# Editing a minibinder against galactoside O-acetyltransferase

The binder covered a helical stretch of bacterial galactoside O-acetyltransferase, along with the loop that follows it. This surface mixed aromatic and aliphatic side chains with several arginines and exposed backbone groups.

Target sequence: MVLIRLLWRRFWMILLRPAFRKCGKHVLFDPADHFTFQNVELGDYVAIGKGATFLATESRIILGNKVMLGPNVTIIGGNHNTSVVGKYMYDVLEKRPCDDEDVVIEDDVWVGSNAIILKGVTIRRGAIVAAGALVTKDVPPYSIVAGVPARVIKLRFDSLETTLEHERILYPPEQRLPVDVLIESVQSVYEKG

Starting binder, 63 residues in three helices: SSSDDFDEEQDYFFKRIKKYAKEQGLTLEEYLEKAIEVYEENGDEEEREEAKFYAKIYKEMLK

Predicted starting complex, target first:
Amino acid sequence: MVLIRLLWRRFWMILLRPAFRKCGKHVLFDPADHFTFQNVELGDYVAIGKGATFLATESRIILGNKVMLGPNVTIIGGNHNTSVVGKYMYDVLEKRPCDDEDVVIEDDVWVGSNAIILKGVTIRRGAIVAAGALVTKDVPPYSIVAGVPARVIKLRFDSLETTLEHERILYPPEQRLPVDVLIESVQSVYEKG
Amino acid sequence: SSSDDFDEEQDYFFKRIKKYAKEQGLTLEEYLEKAIEVYEENGDEEEREEAKFYAKIYKEMLK
């Protein structure tokens, strides 16, 4: 019966939350999904769509508050060491410090279905990652990135003024992003295109 | 078939909880108390009561 299976999935979800390194309130995830739990930190009001894979054996995957991930999102916090001349990568046991780097997803981020996020990436406040994107570099605040590899394709809001109004409504003055940071996001749309 | 798949899924999760408790250096009881305590710190009353209820059910099912 579908209802009984849904109750058991919530049962296991609730009991698995302590396995995460940190887990805030009102977090939704599929208990059958693949997480390196001890290296994953989740804020408050986080929804992780079914089919997620978060792998970070020697780094952290950190999600802030009010984050939504669509189905089948993959986050990978590490690489194999590819730099050793004269050995097959399979035979290389040592890692370089740069092989494992944290992934950070800040507040108010939406990541579309089937996106892939690689080590060392920070997805800044208010950004949107389009479905199917391969994110290999930081994503500026309030930007929309898409493609393989992902690039800034537009801003979430139509103007800097609207972004400033959004920030004013949601954040007290001391928590708002600096205006020069927001201007940098606006400029990112034009510098590559 | 679907009953067998359901039972295997539940057994898998029972084993996972035990595994994570062991990895944290906790007894199963300590892990379940931690589950309730985490909700006290980060959740609201409703989530905490849900965790208490599910931890109780988990213990009953282990016999």
């Amino acid at each position: 019966m579908v209802l009984i299976r849904l109750l058991w999935r919530r049962f296991w979800m609730i009991l698995l939350r302590p396995a995460f390194r940190k887990c805030g309130k009102h977090v939704l995830f599929d208990p059958a999904d693949h997480f390196t739990f001890q290296n994953v930190e989740l804020g408050d009001y986080v929804a992780i769509g079914k089919g997620a894979t978060f792998l970070a054996t020697e780094s952290r995957i950190i999600l802030g508050n009010k984050v939504m991930l669509g189905p089948n999102v993959t986050i990978i916090g590490g690489n194999h060491n590819t730099s050793v001349v004269g050995k097959y990568m399979y035979d290389v046991l040592e890692k370089r410090p740069c092989d494992d780097e944290d992934v950070v997803i800040e507040d108010d981020v939406w990541v579309g279905s089937n996106a892939i996020i690689l080590k060392g990436v920070t997805i800044r406040r208010g950004a949107i990652v389009a479905a199917g994107a391969l994110v290999t570099k930081d994503v500026p605040p309030y930007s929309i990135v898409a493609g393989v590899p992902a690039r800034v394709i537009k801003l979430r809001f139509d103007s800097l003024e609207t972004t400033l109004e959004h920030e004013r409504i949601l954040y007290p003055p001391e928590q708002r992003l600096p205006v020069d940071v927001l201007i940098e996001s606006v400029q990112s749309v034009y510098e590559k295109g | 078939s679907s009953s067998d798949d359901f039972d295997e899924e539940q057994d898998y999760f029972f084993k996972r909880i035990k595994k994570y408790a062991k990895e944290q250096g906790l007894t199963l009881e300590e892990y379940l108390e931690k589950a309730i305590e985490v909700y006290e710190e980060n959740g609201d009353e409703e989530e905490r009561e849900e965790a208490k209820f599910y931890a109780k059910i988990y213990k009953e099912m282990l016999k």

All structures and binding effects described here were computed, and none was measured. Each variant was made from the parent sequence, meaning the best design up to that point, and was compared with it.

## Variant 1: Y31R

Y31R appeared to leave predicted affinity for the target far lower. In the parent sequence, Y31 on binder helix 2 lay against target P18 and hydrogen-bonded to the backbone of target L15. With arginine, the binder could not be placed reliably, so there were no new contacts to inspect. A flexible, charged chain was probably a poor substitute for a flat ring against proline. The starting design remained the parent sequence.

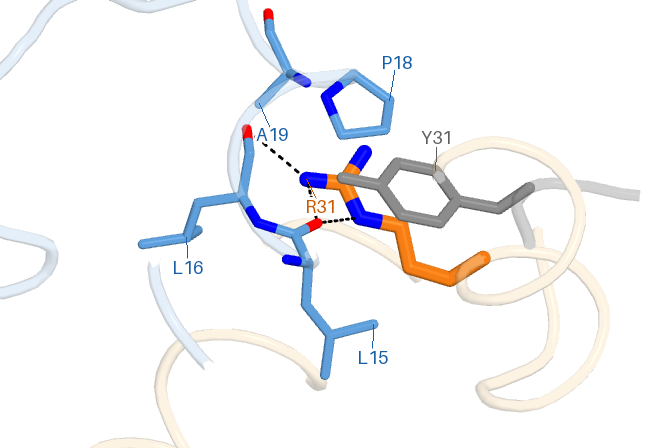
Y31R beside target L15, L16, P18 and A19, with the old side chain in gray, the new one in orange and target residues in blue. In every panel, a dashed line is a polar contact in that particular model; the text follows the consensus of the predictions, so the two can differ.

## Variant 2: F14M/K34I

In terms of predicted binding, F14M/K34I made the binder inferior to the parent sequence. On helix 1, methionine rested on target W12 as phenylalanine had. On helix 2, K34 had only grazed target P18, and isoleucine found no lasting contact.

Elsewhere, binder Y39 and E47 lost their hydrogen bond and salt bridge to target R17. Those losses may have outweighed gains such as binder L32 meeting target L15, but neither edit could be blamed alone. Both were dropped.

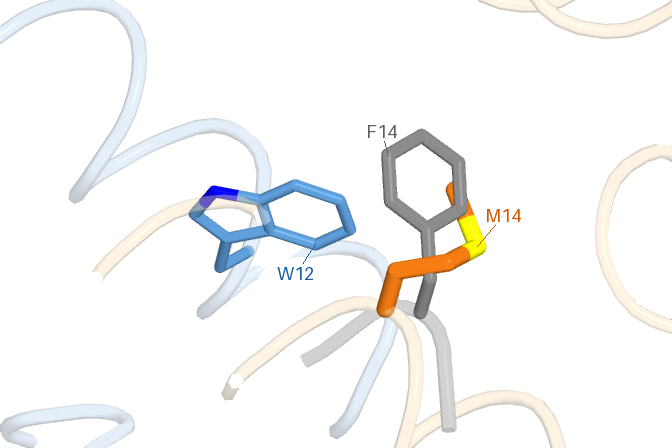
F14M next to target W12.

## Variant 3: Q10G/F13L

With the parent sequence as the baseline, Q10G/F13L sharply lowered computed affinity. Both positions lay on helix 1, where Q10 had leaned on target W8 and hydrogen-bonded to target W12, while F13 nestled among target W12, P31 and A32. The variant gave no trustworthy bound arrangement. Glycine removes the side chain and tends to destabilize helices, and leucine covers less area than phenylalanine, so either could have contributed. Neither was kept.

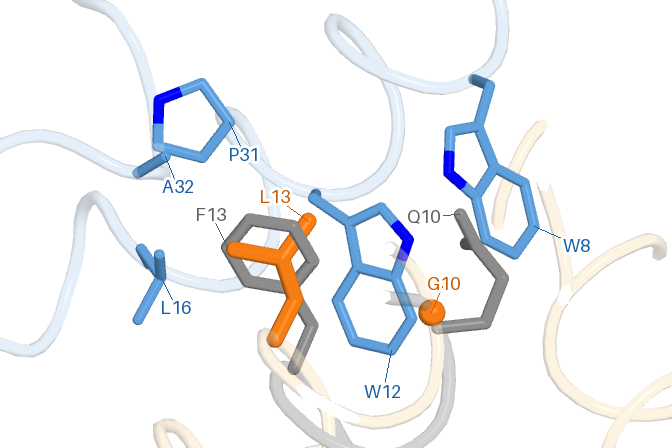
Q10G/F13L with target W8, W12, L16, P31 and A32.

## Variant 4: R16K

The takeaway for R16K was that predicted binding improved. Arginine at this helix 1 position had made a hydrogen bond to the backbone of target P31. Lysine kept it, added another to the backbone of target D33, and laid its chain against target L16. Its compact ammonium group plausibly fitted between the loop carbonyls better than arginine's broad tip. R16K was carried forward.

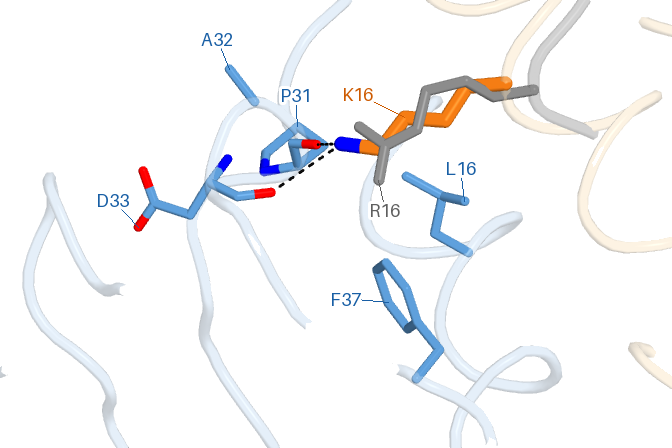
R16K among target L16, P31, A32, D33 and F37.

## Variant 5: K16F

With K16F, the modelled interface was likely worse than that of the parent sequence. Phenylalanine touched target L16 and F37 but could not replace lysine's two hydrogen bonds to the target backbone. Binder Y20 also lost contact with those two target residues, and binder I17 with target L15. The ring seemed to take over its neighbors' surface while giving up the polar anchor, so lysine stayed.

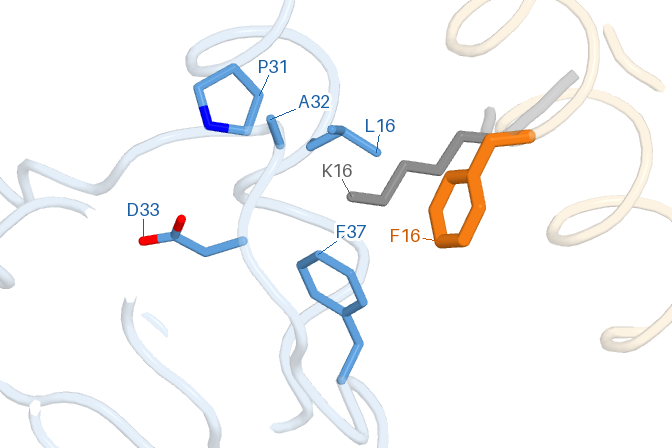
K16F with target L16, P31, A32, D33 and F37.

## Variant 6: F13I/K16R

When F13I/K16R was introduced, the prediction was much looser binding. No dependable complex emerged to show what became of binder F13's contacts with target W12, P31 and A32, or of binder K16's bonds to the target loop. Arginine had already ranked below lysine, yet it had allowed a defined interface in the starting design. That cast suspicion on F13I, since branched isoleucine lacks the reach and flat face of phenylalanine. The pair was discarded.

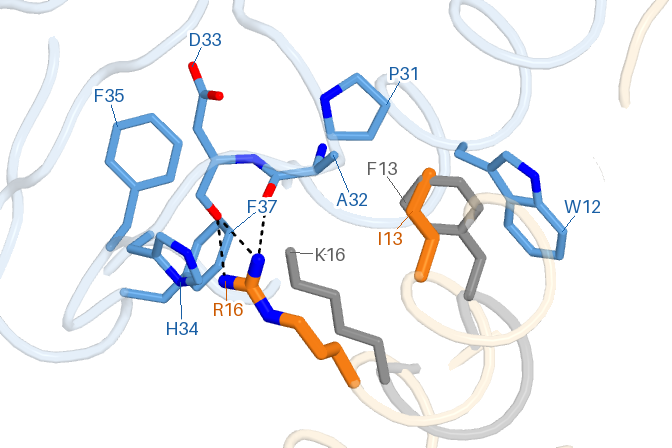
F13I/K16R near target W12, P31, A32, D33 and F37.

## Variant 7: F14N/F53K

It seemed that F14N/F53K left predicted affinity higher. Asparagine only brushed target W12, where phenylalanine had made firm contact, and position 53 on helix 3 made no consistent target contact before or after.

Helix 1 adjusted nearby. Binder E9 gained a hydrogen bond to target W8, binder Q10 traded its bond to target W12 for packing, and binder F13 reached target L16, while binder F6 left target I4. Removing a bulky ring may have let the helix settle, although the edits were not separated. Both were carried forward.

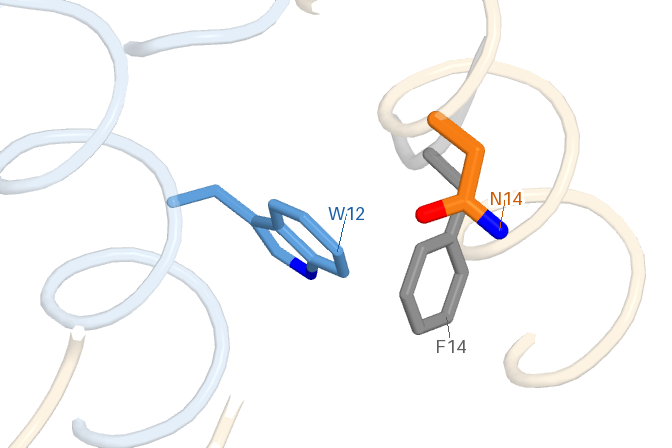
F14N beside target W12.

## Variant 8: K16T/N42W

For binding the target, K16T/N42W was predicted to be inferior to the parent sequence. Threonine still touched target L16 but lost target F37 and both hydrogen bonds to the target loop, presumably because it was too short.

In the binder loop after helix 2, N42 had only skimmed the surface in this parent sequence. Tryptophan spread over target K22, C23 and G24, with a backbone hydrogen bond to target K25, while binder D44 stopped packing against target H26. The added contact apparently did not cover the losses, and both edits were dropped.

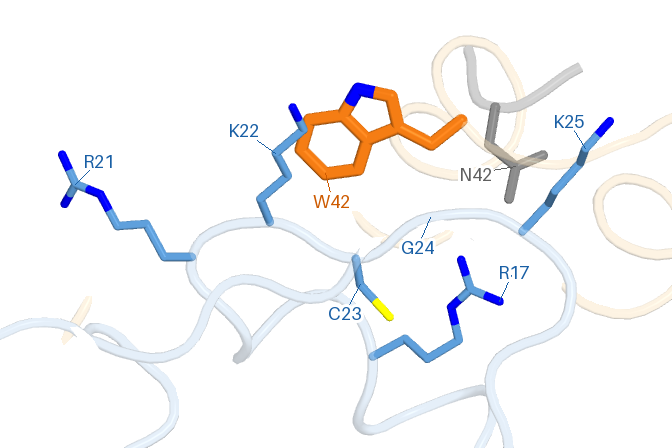
N42W alongside target R17 and R21 through K25.

## Variant 9: D11K

Relative to the parent sequence, D11K kept computed affinity about at baseline. Neither aspartate nor lysine at this helix 1 position engaged the target steadily, which probably explained why a full charge reversal mattered so little. The parent sequence retained D11.

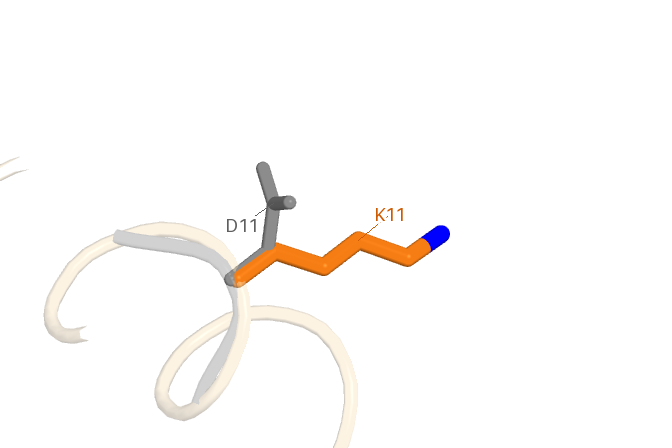
D11K, with no target residue near enough to be drawn.

## Variant 10: Y20A/E49K

For Y20A/E49K, the upshot was better predicted binding. On helix 1, alanine kept tyrosine's contact with target A19 and gave up target F37. Position 49 on helix 3 had no stable target contact with either charge.

Binder Y31 gained a hydrogen bond to the backbone of target A19, and the backbone of binder N42 gained one to target R17, though binder F13 and K16 each lost some packing. A smaller residue at position 20 may have eased the approach, but an indirect effect of E49K could not be excluded. Both were carried forward.

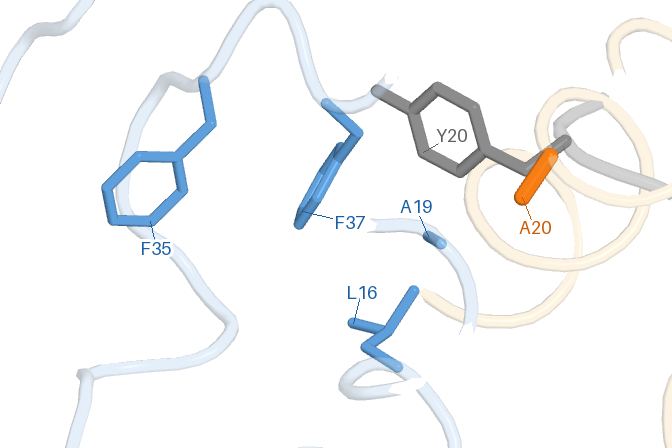
Y20A with target L16, A19, F35 and F37.

## Variant 11: D5V/Y58H

The interface computed for D5V/Y58H was probably poorer than that of the parent sequence. Position 5 on helix 1 stayed at the fringe of target R5. On helix 3, histidine met target F11, W12 and L15 just as tyrosine had, so the contacts did not explain the decline. A smaller, more polar ring may have suited that greasy patch less well. Neither edit was kept.

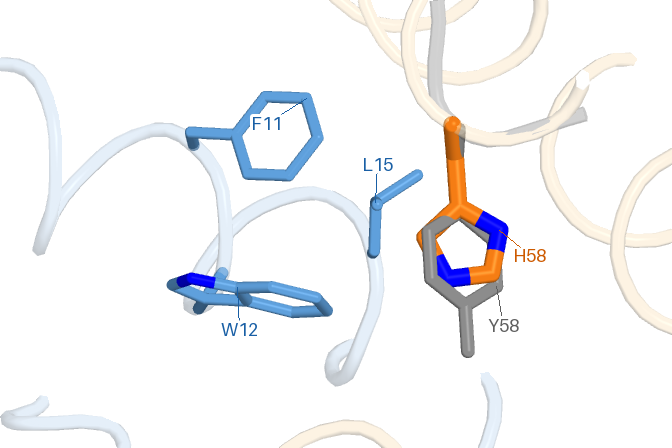
Y58H against target F11, W12 and L15.

## Variant 12: Y31L/E47N

Introducing Y31L/E47N gave far looser modelled binding. Leucine still rested on target P18 but lost tyrosine's hydrogen bonds to the backbone of target L15 and A19. On helix 3, E47 had formed a salt bridge with target R17 and bonded to the backbone of target H26. The shorter, neutral asparagine turned to target R10 and I14 instead. Losing the ring, the charge or both could have caused the drop, and the parent sequence stood.

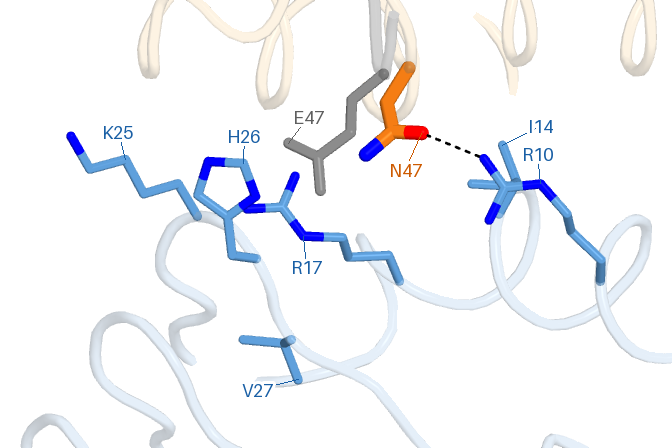
E47N among target R10, I14, R17, K25, H26 and V27.

## Variant 13: N14L/Y31F

N14L/Y31F apparently left expected affinity much lower. Leucine, like asparagine, hardly reached target W12. Phenylalanine covered target P18 and A19 but had no hydroxyl for the two bonds to the target backbone. Binder E9 also lost its bond to target W8, and binder A20 left target A19, despite some gains elsewhere. This variant alone could not show which edit was costly, and both were dropped.

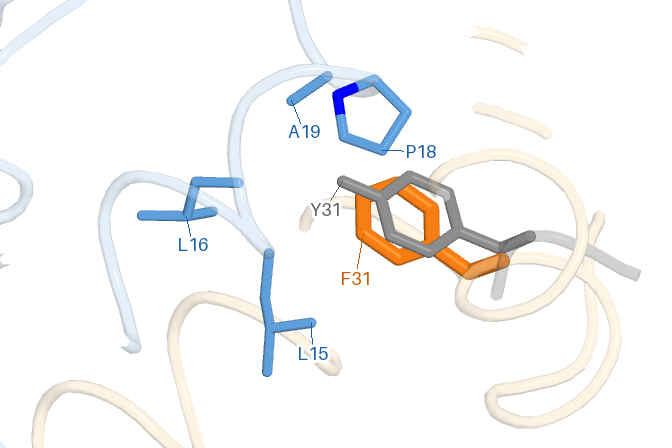
Y31F beside target L15, L16, P18 and A19.

## Variant 14: Y39E/N42Y

As a predicted binder, the Y39E/N42Y variant fell below the parent sequence. Y39 on helix 2 had lain against target I14 and R17 and bonded to the backbone of the former, whereas glutamate held nothing steadily. Binder N42 had touched target G24 and used its backbone to bond with target R17 and K25, but tyrosine merely grazed the latter. Two neighboring attachment points thus seemed to loosen together. Neither edit was retained.

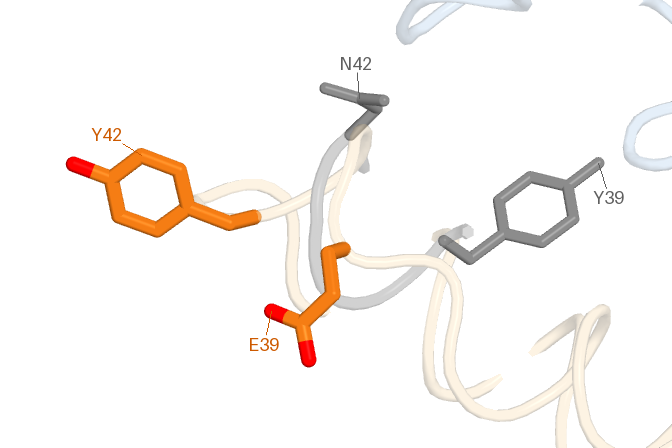
Y39E/N42Y, with the old binder overlaid on the new pose and no target residue close enough to be drawn.

## Variant 15: Y12F/Y31F

Against the parent sequence, Y12F/Y31F held predicted affinity roughly level. On helix 1, F12 kept contact with target A32 without tyrosine's hydrogen bond to its backbone. Binder F31 again covered target P18 and A19 without the hydroxyl bonds. Binder K16 picked up a bond to the backbone of target A32 and contact with target F37, perhaps compensating.

This suggested that the ring at position 31 mattered more than its hydroxyl, and that the drop with N14L/Y31F involved N14L. The parent sequence was unchanged.

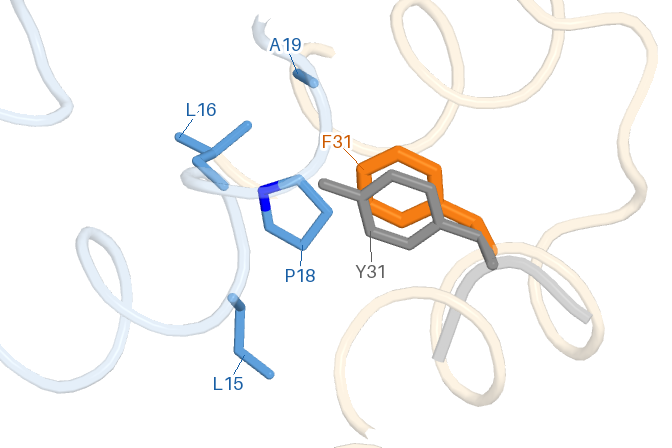
Y31F with target L15, L16, P18 and A19.

## The best design and what the target wants

The best design carried F14N/R16K/Y20A/E49K/F53K. It was predicted to bind far better than the start, with a confidently modelled interface.

Final sequence: SSSDDFDEEQDYFNKKIKKAAKEQGLTLEEYLEKAIEVYEENGDEEERKEAKKYAKIYKEMLK

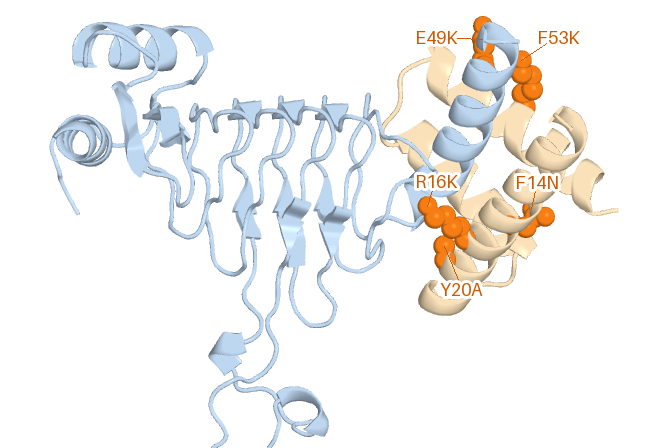
The whole final complex, with the target in pale blue, the binder in pale orange and side chains that differ from the start as orange spheres.

The predictions favored aromatic rings over the target's hydrophobic stretch: binder F13 at target W12 and P31, binder Y31 at target P18, binder Y39 at target I14, and binder Y58 at target F11, W12 and L15. At the polar edges, they favored binder K16 reaching the target loop's backbone, and binder N42 and E47 engaging the region around target R17. Only positions 16 and 31 among these were edited alone, so the other preferences were less certain.

More bulk was not always favored, since asparagine at binder position 14 and alanine at 20 each came with a predicted gain. The predictions argued against aliphatic replacements for binder F13, arginine at position 31, replacing K16, and removing the charge at position 47.